# A minibinder against a DUF86 domain-containing protein

The target is a DUF86 domain-containing protein from Cyanophyceae.

Target sequence: MHDLAVLLDIYHAITLIFQYSHNVSYQELEANQEKQDAILRRITIIGEATKRLSPEFRQEHPSIPWKEIAGMRDIISHKYDEVDLAEVWTVIQINLPTLHNYIVTLLPEKNG

Starting binder: MSELAEKVKEILRELAEVTGSGSFKVTLAFVERNPGEAENIAENLRKYADSAEPAIREILERRLKEIQ

A model of the two together, with the target as the first chain:
């Protein structure tokens, strides 16, 4: 139950990032500091939430690279908290869709 | 599909080495543990190439032609 709540936090954060980046080009994201900050906050939330998953849960789902996902915040934050937008863009376009697809399979279905 | 996954991993390794990008290493970890995702990841890489920096785009356009 605790791990499910953590998964829902991750899922929600990914969904918000998709909403923030919907129909947004790299150039538009580069020019929009407010959108950059919103996305970065959600990526940080994903990494921190992943660290809260129990060791048992992670052992039960070895097909997901939990350690690497937890480190995504460190990937996008360079020295002195400088953001690497190219890394952020790659996370949005490649890593998050992949993770999202897997987390959906772990969530309970809504059955009436 | 094993063959597709190996090709996608090769592409991701090259991208990670050329760019120093940690994000491609995360993607590589996904494919290593989930070979069945290789087709989805290849499609995402094709879409990414449209907006990628020239060096990354060149690698993607060249290497993704090698897989059908």
């Amino acid at each position: 139950m605790h791990d499910l709540a953590v998964l829902l936090d991750i899922y929600h954060a990914i969904t918000l990032i998709f909403q923030y980046s919907h129909n947004v080009s790299y150039q538009e994201l580069e020019a929009n500091q407010e959108k950059q900050d919103a996305i970065l906050r959600r990526i940080t939330i994903i990494g921190e939430a992943t660290k809260r998953l129990s060791p048992e849960f992670r052992q039960e789902h070895p097909s997901i690279p939990w350690k690497e996902i937890a480190g995504m915040r460190d990937i996008i934050s360079h020295k002195y908290d400088e953001v690497d937008l190219a890394e952020v863009w790659t996370v949005i376009q490649i890593n998050l869709p992949t993770l999202h697809n897997y987390i959906v399979t772990l969530l309970p279905e809504k059955n009436g | 599909m094993s063959e597709l996954a190996e090709k996608v991993k090769e592409i991701l390794r090259e991208l990670a080495e050329v760019t120093g990008s940690g994000s491609f290493k995360v993607t590589l970890a996904f494919v290593e543990r989930n070979p069945g995702e290789a087709e989805n990841i290849a499609e995402n890489l094709r879409k990414y190439a449209d907006s990628a920096e020239p060096a990354i785009r060149e690698i993607l356009e060249r290497r993704l032609k090698e897989i059908q």

All structures and binding outcomes here are computed predictions; none is measured in an experiment.

## The surface around target E87 and T90

Round 1 tries S23H/E53K. Binder S23, early in helix 2, hydrogen-bonds to target E87 and N95 and rests against T90; binder E53, in a loop, grazes target A86. Applied to this binder, the pair is predicted to be detrimental to binding. The variant cannot be placed reliably on the target, so contacts offer no explanation, and the starting design remains the current lead.

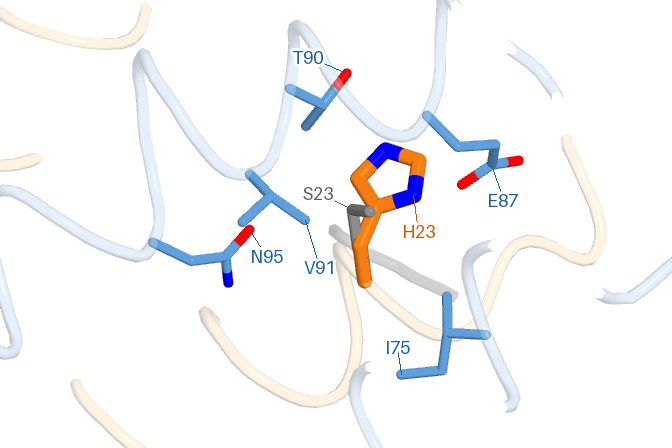
S23H beside target E87, T90 and N95, with the old side chain gray, the new one orange and target residues blue. The close-ups each come from a single predicted structure, whose polar contacts are dashed; some don't hold up in repeat predictions, and the text doesn't count them.

Round 2 makes S23L alone, replacing the hydroxyl that bonds to target E87. The model says this swap weakens the interface. Leucine reaches target M72, I75 and V91, but the hydrogen bonds of position 23 disappear, as does the backbone bond from binder G22 to target E87. A bulky side chain probably keeps this end of the helix from seating closely.

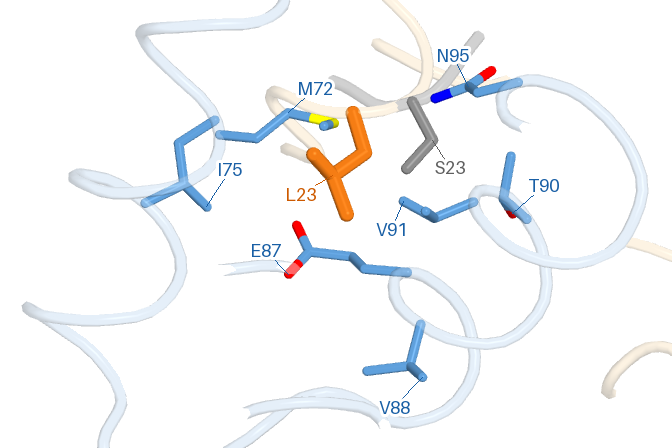
S23L among target M72, I75, E87 and V91.

Round 3 tests Y48F in helix 3, where the tyrosine lies against target W89, Q93 and I94 and hydrogen-bonds to T90. The variant is expected to roughly equal the current lead in binding, and is not kept. Phenylalanine touches the same residues without the hydrogen bond, suggesting that the ring does most of the work.

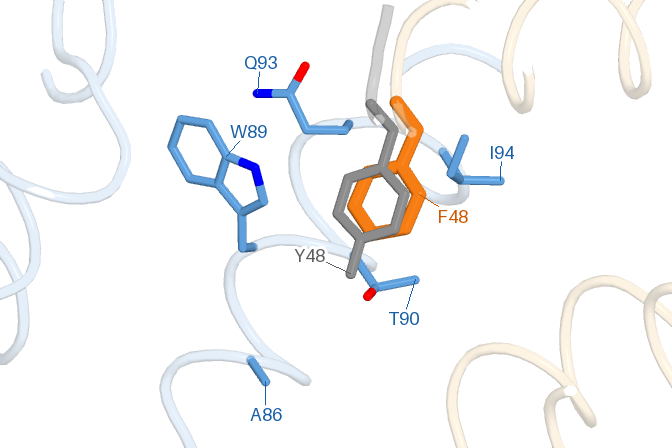
Y48F against target W89, T90, Q93 and I94.

## Helix 2 and the region around target P65

Round 4 combines F30I/E37R/E53P. Binder F30 contacts target P65 and T98, binder E37 has no stable partner, and binder E53 skims target A86. Together the swaps are predicted to harm binding. No dependable bound arrangement emerges, and the loss cannot be assigned to any one of them.

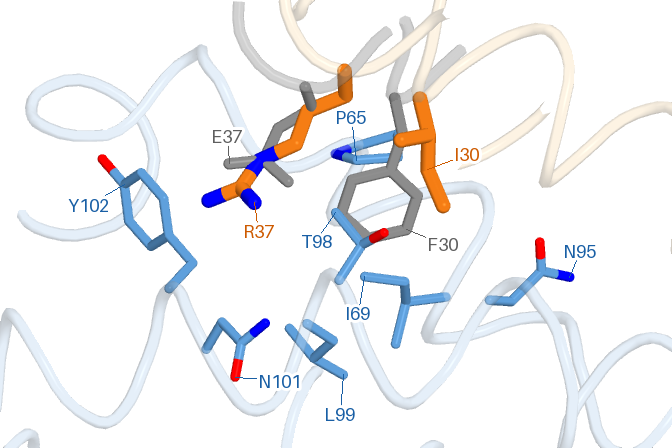
F30I and E37R near target P65, T98 and Y102.

Round 5 makes F30M alone, exchanging the ring that meets target P65 and T98 for a flexible thioether chain. The model says this greatly strengthens the interface, and the variant becomes the current lead. Methionine keeps those partners and adds target N95. Nearby, binder E37 settles onto target T98, while binder R33 gives up its salt bridge with target E68 and moves its hydrogen bond from the backbone of target I64 to that of P62. An unbranched chain may fit between the target's loop and helix better than a rigid ring.

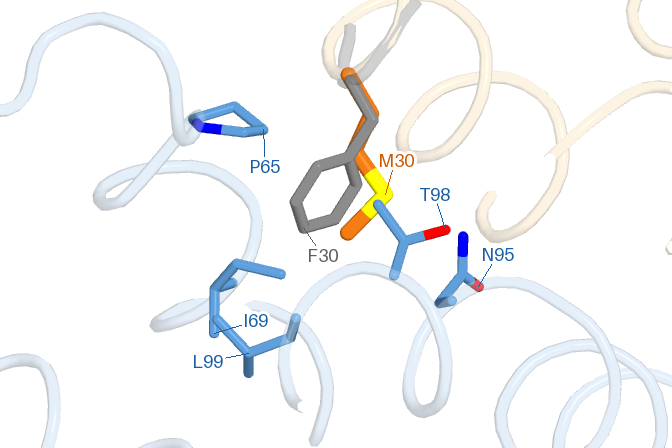
F30M with target P65, N95 and T98.

Round 6 introduces R33P at the end of helix 2, where arginine bonds to the backbone of target P62 and lies along S63 and P65. Given this swap, binding is expected to fall far short of the current lead. Proline touches only target S63. It lacks arginine's reach and hydrogen-bond donors, and may also distort the helix.

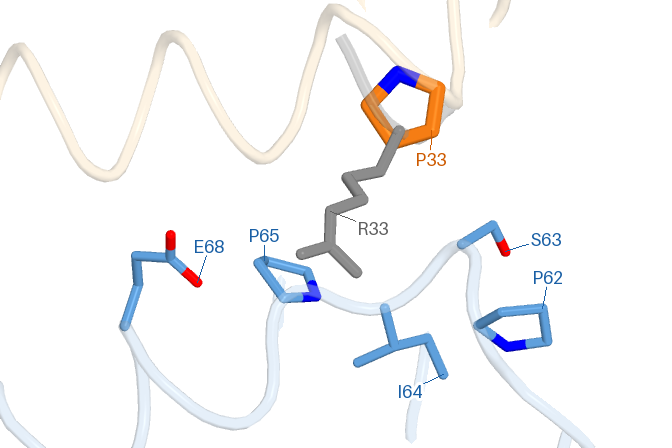
R33P beside target P62, S63, I64 and P65.

Round 7 joins S23A/V26I/Y48F. Binder S23 bonds to target E87 and N95, binder V26 touches target E68 and N95, and binder Y48 covers the patch around target T90. The set is predicted to benefit binding, and all three swaps carry forward. Alanine preserves the backbone bonds that leucine lost, isoleucine extends to target I75, and phenylalanine retains the ring contacts. Added nonpolar burial at position 26 is a plausible cause, though no variant isolates it.

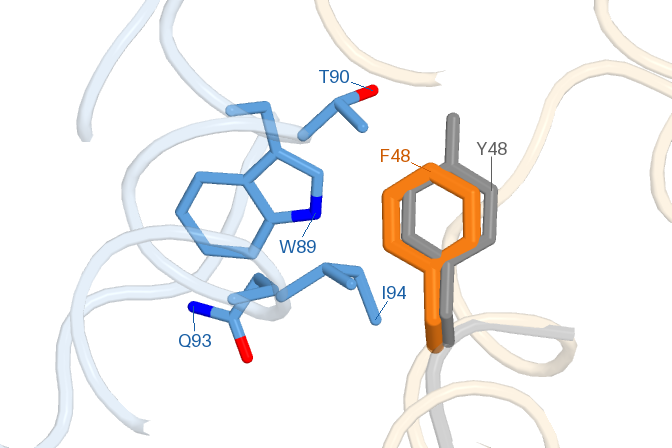
Y48F, one of this round's swaps, with target W89, T90, Q93 and I94.

## Helix 3 and the flanks of helix 2

Round 8 tries F24Y/E37F. Binder F24 leans on target T90, and binder E37, in helix 3, on target T98. The model says the pair weakens the interface. Tyrosine stays on target T90 and the new phenylalanine spreads over target S63, I64, T98 and Y102, but binder I26 and M30 lose touch with target N95. The broader contact may come at the expense of helix 2 packing; this round cannot say which swap is responsible.

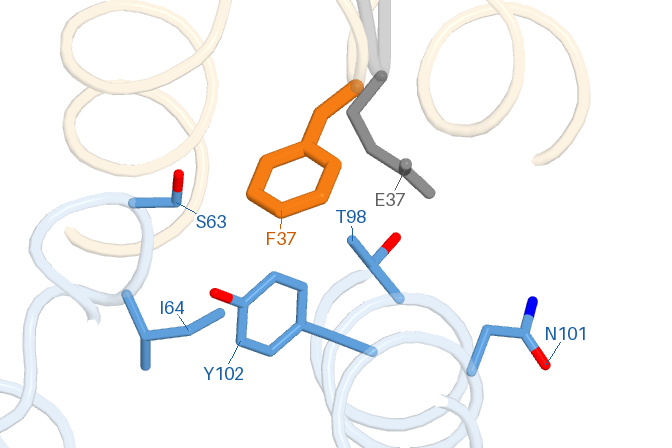
E37F among target S63, I64, T98 and Y102.

Round 9 makes G20N/E37L/S51L. Binder G20, in a loop, brushes target E87; binder E37 contacts target T98; and binder S51 hydrogen-bonds to target W89. The variant is expected to bind far less well than the current lead. Asparagine gains nothing, binder L37 leaves target T98 and scarcely reaches Y102, and binder L51 meets target W89 and Q93. Binder I26 and M30 again lose target N95, so a shift in seating may contribute.

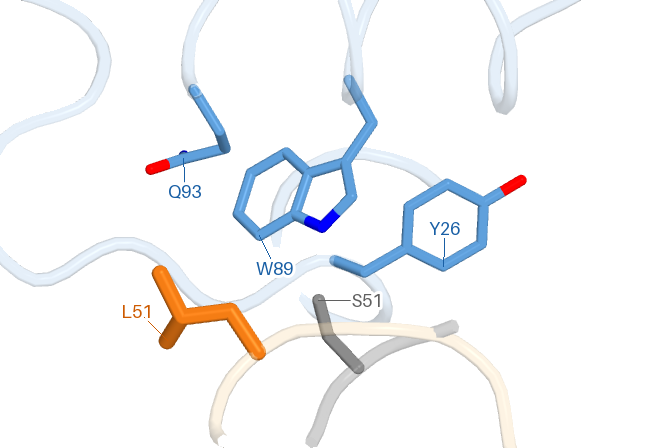
S51L near target Y26, W89 and Q93.

Round 10 pairs G20R/M30L, changing the glycine near target E87 and the methionine that spans target P65, N95 and T98. Applied to this binder, the pair is predicted to be strongly detrimental to binding. Arginine forms no salt bridge with target E87, and leucine misses N95. Branching may fit poorly at position 30, or the loop may need glycine's backbone freedom.

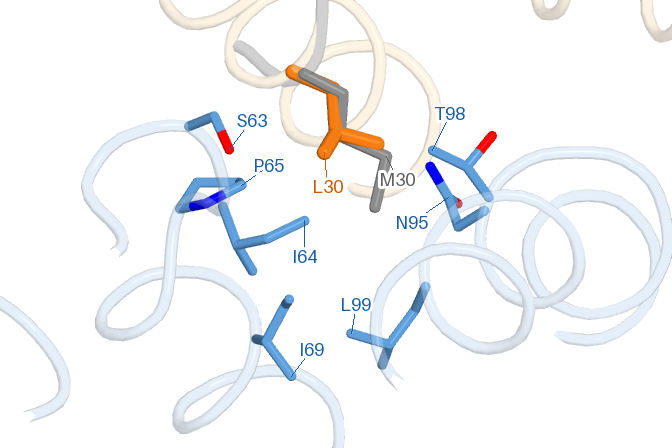
M30L with target P65, N95 and T98.

Round 11 tests E43S, at a helix 3 position with no lasting target contact. The model says the swap leaves the interface essentially intact, and the current lead stands. Serine finds no partner either, which probably explains the indifference.

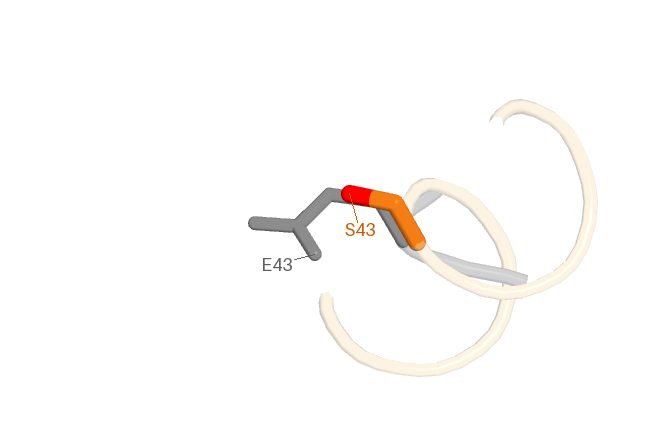
E43S, with no target residue near enough to be drawn.

Round 12 combines S21Y/M30F/R33V. Binder S21 hydrogen-bonds to target E87, binder M30 touches target P65, N95 and T98, and binder R33 follows the target loop around P62. Binding is expected to fall short of the current lead. Tyrosine gains a bond to target D84, but phenylalanine loses N95 and valine reaches only S63. Those losses echo rounds 5 and 6 and may outweigh the new bond.

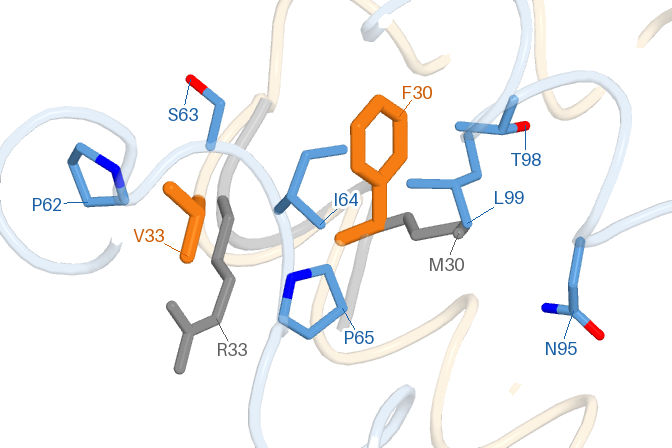
M30F and R33V beside target P62, S63, P65 and N95.

## The edge at target T98, N101 and Y102

Round 13 makes N40E in helix 3, where asparagine has no consistent partner. The swap is predicted to be neutral for binding and is not adopted. Glutamate hydrogen-bonds to target N101, while binder R33 loses its packing against target P62. A peripheral hydrogen bond may earn little because water competes for both partners.

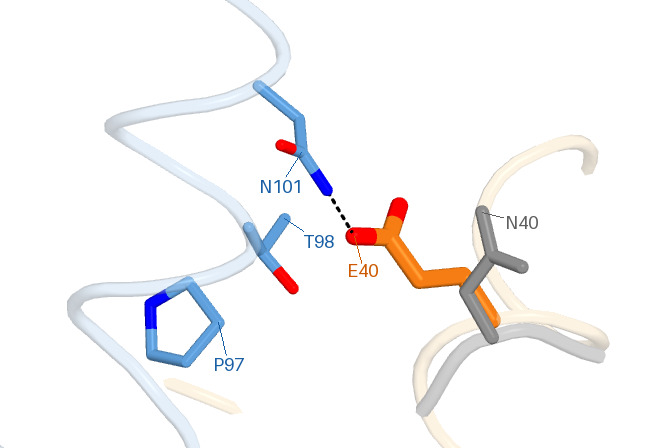
N40E near target P97, T98 and N101.

Round 14 tries E37F/N40E, replacing the glutamate on target T98 along with the unengaged asparagine. The model says the pair strengthens the interface, and it becomes part of the current lead. Binder F37 covers target S63, I64, T98 and Y102; binder E40 touches target T98 and bonds to N101; and binder R33 adds a bond to the backbone of target I64.

Since N40E alone is neutral, the ring appears to make the difference here, probably by bridging the target's loop and helix. Its value may depend on its companions, because the same ring contacts accompany a predicted loss in round 8.

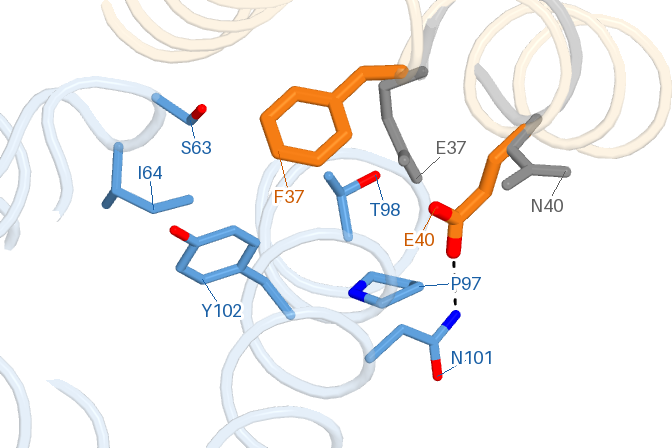
E37F and N40E with target S63, I64, T98, N101 and Y102.

## Polar contacts with target S63, N95 and N101

Round 15 makes F24Y/N34D. Binder F24 rests on target T90, and binder N34, in the loop after helix 2, hydrogen-bonds to target S63. Given these swaps, the variant is expected to trail the current lead in binding. Both new residues keep the old contacts, although binder I26 slips from target N95. The contacts explain little of the decline.

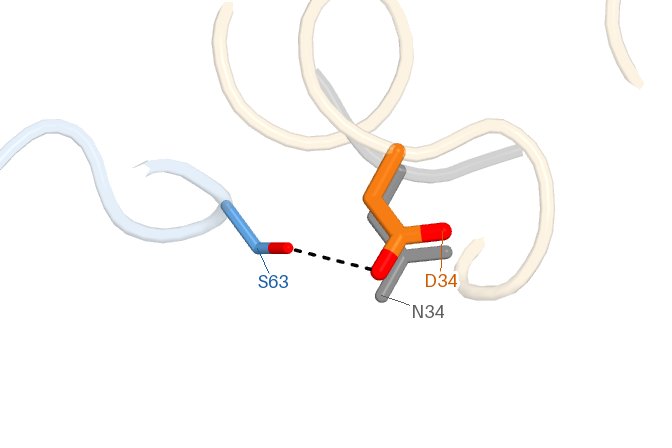
N34D next to target S63.

Round 16 tests F24Y/T27A/N34D, repeating those swaps beside target T90 and S63 and also trimming a threonine that touches target I94 and bonds to N95. The trio is predicted to be neutral for binding, so the current lead stays. Alanine hardly reaches either residue, but binder A23 meets target V91, binder I41 meets target T98, and binder N44 bonds to the backbone of target I94. The smaller residue may let the helices settle in a way that offsets the other two swaps.

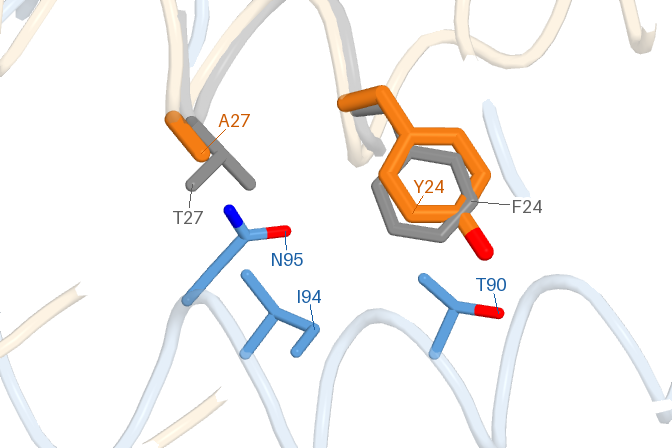
T27A and F24Y near target T90, I94 and N95.

Round 17 pairs G20L/E40Q. The glycine lies at the fringe of target E87, and the glutamate engages target T98 and N101. The model says the pair weakens the interface. Glutamine keeps glutamate's contacts and leucine adds none; helix 3 gains some contact while binder I26 loses target N95. Every variant replacing G20 fares worse, which hints that the loop needs glycine, though that position is never changed alone.

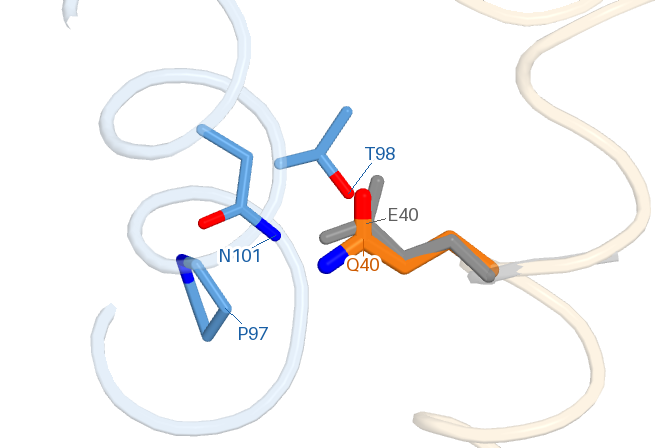
E40Q beside target P97, T98 and N101.

Round 18 isolates T27A, removing the threonine that lies on target I94 and bonds to N95. The variant is expected to match the current lead in binding and is not kept. Alanine makes only glancing contact, and binder A23, I41 and N44 gain the same partners as in round 16. These gains plausibly balance the lost hydrogen bond.

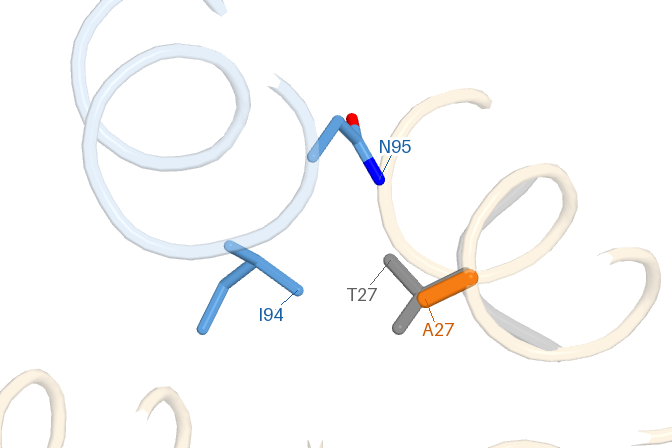
T27A with target I94 and N95.

## The interface as a whole

The best design comes from round 14. It carries S23A/V26I/F30M/E37F/N40E/Y48F and is predicted to bind far better than the start, with a confidently modelled interface.

Final binder: MSELAEKVKEILRELAEVTGSGAFKITLAMVERNPGFAEEIAENLRKFADSAEPAIREILERRLKEIQ

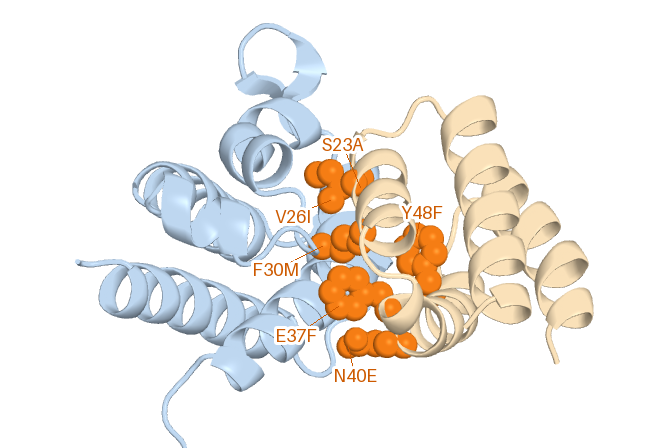
The final complex, with the target pale blue, the binder pale orange and side chains that differ from the start as orange spheres.

The predictions favor nonpolar side chains shaped to their sites. The clearest case is flexible methionine at binder position 30, between target P65 and T98. Phenylalanine at 37, accompanied by glutamate at 40, extends the interface to target Y102. At 48, either tyrosine or phenylalanine covers the patch around target W89 and I94, and isoleucine at 26 reaches target I75 as part of a favorable combination.

Around that packing, the predictions favor a small residue at binder position 23, which lets the backbone bond to target E87 and N95, and arginine at 33 to reach the backbone of the target loop. Binder position 27 tolerates alanine, and 43 tolerates serine.

They disfavor bulk at 23 and proline at 33. Replacing binder G20, branching at 30, valine at 33 and tyrosine at 24 also look unpromising, though that evidence comes only from combined swaps. An added contact does not by itself improve predicted binding, particularly when helix 2 gives up contacts in exchange.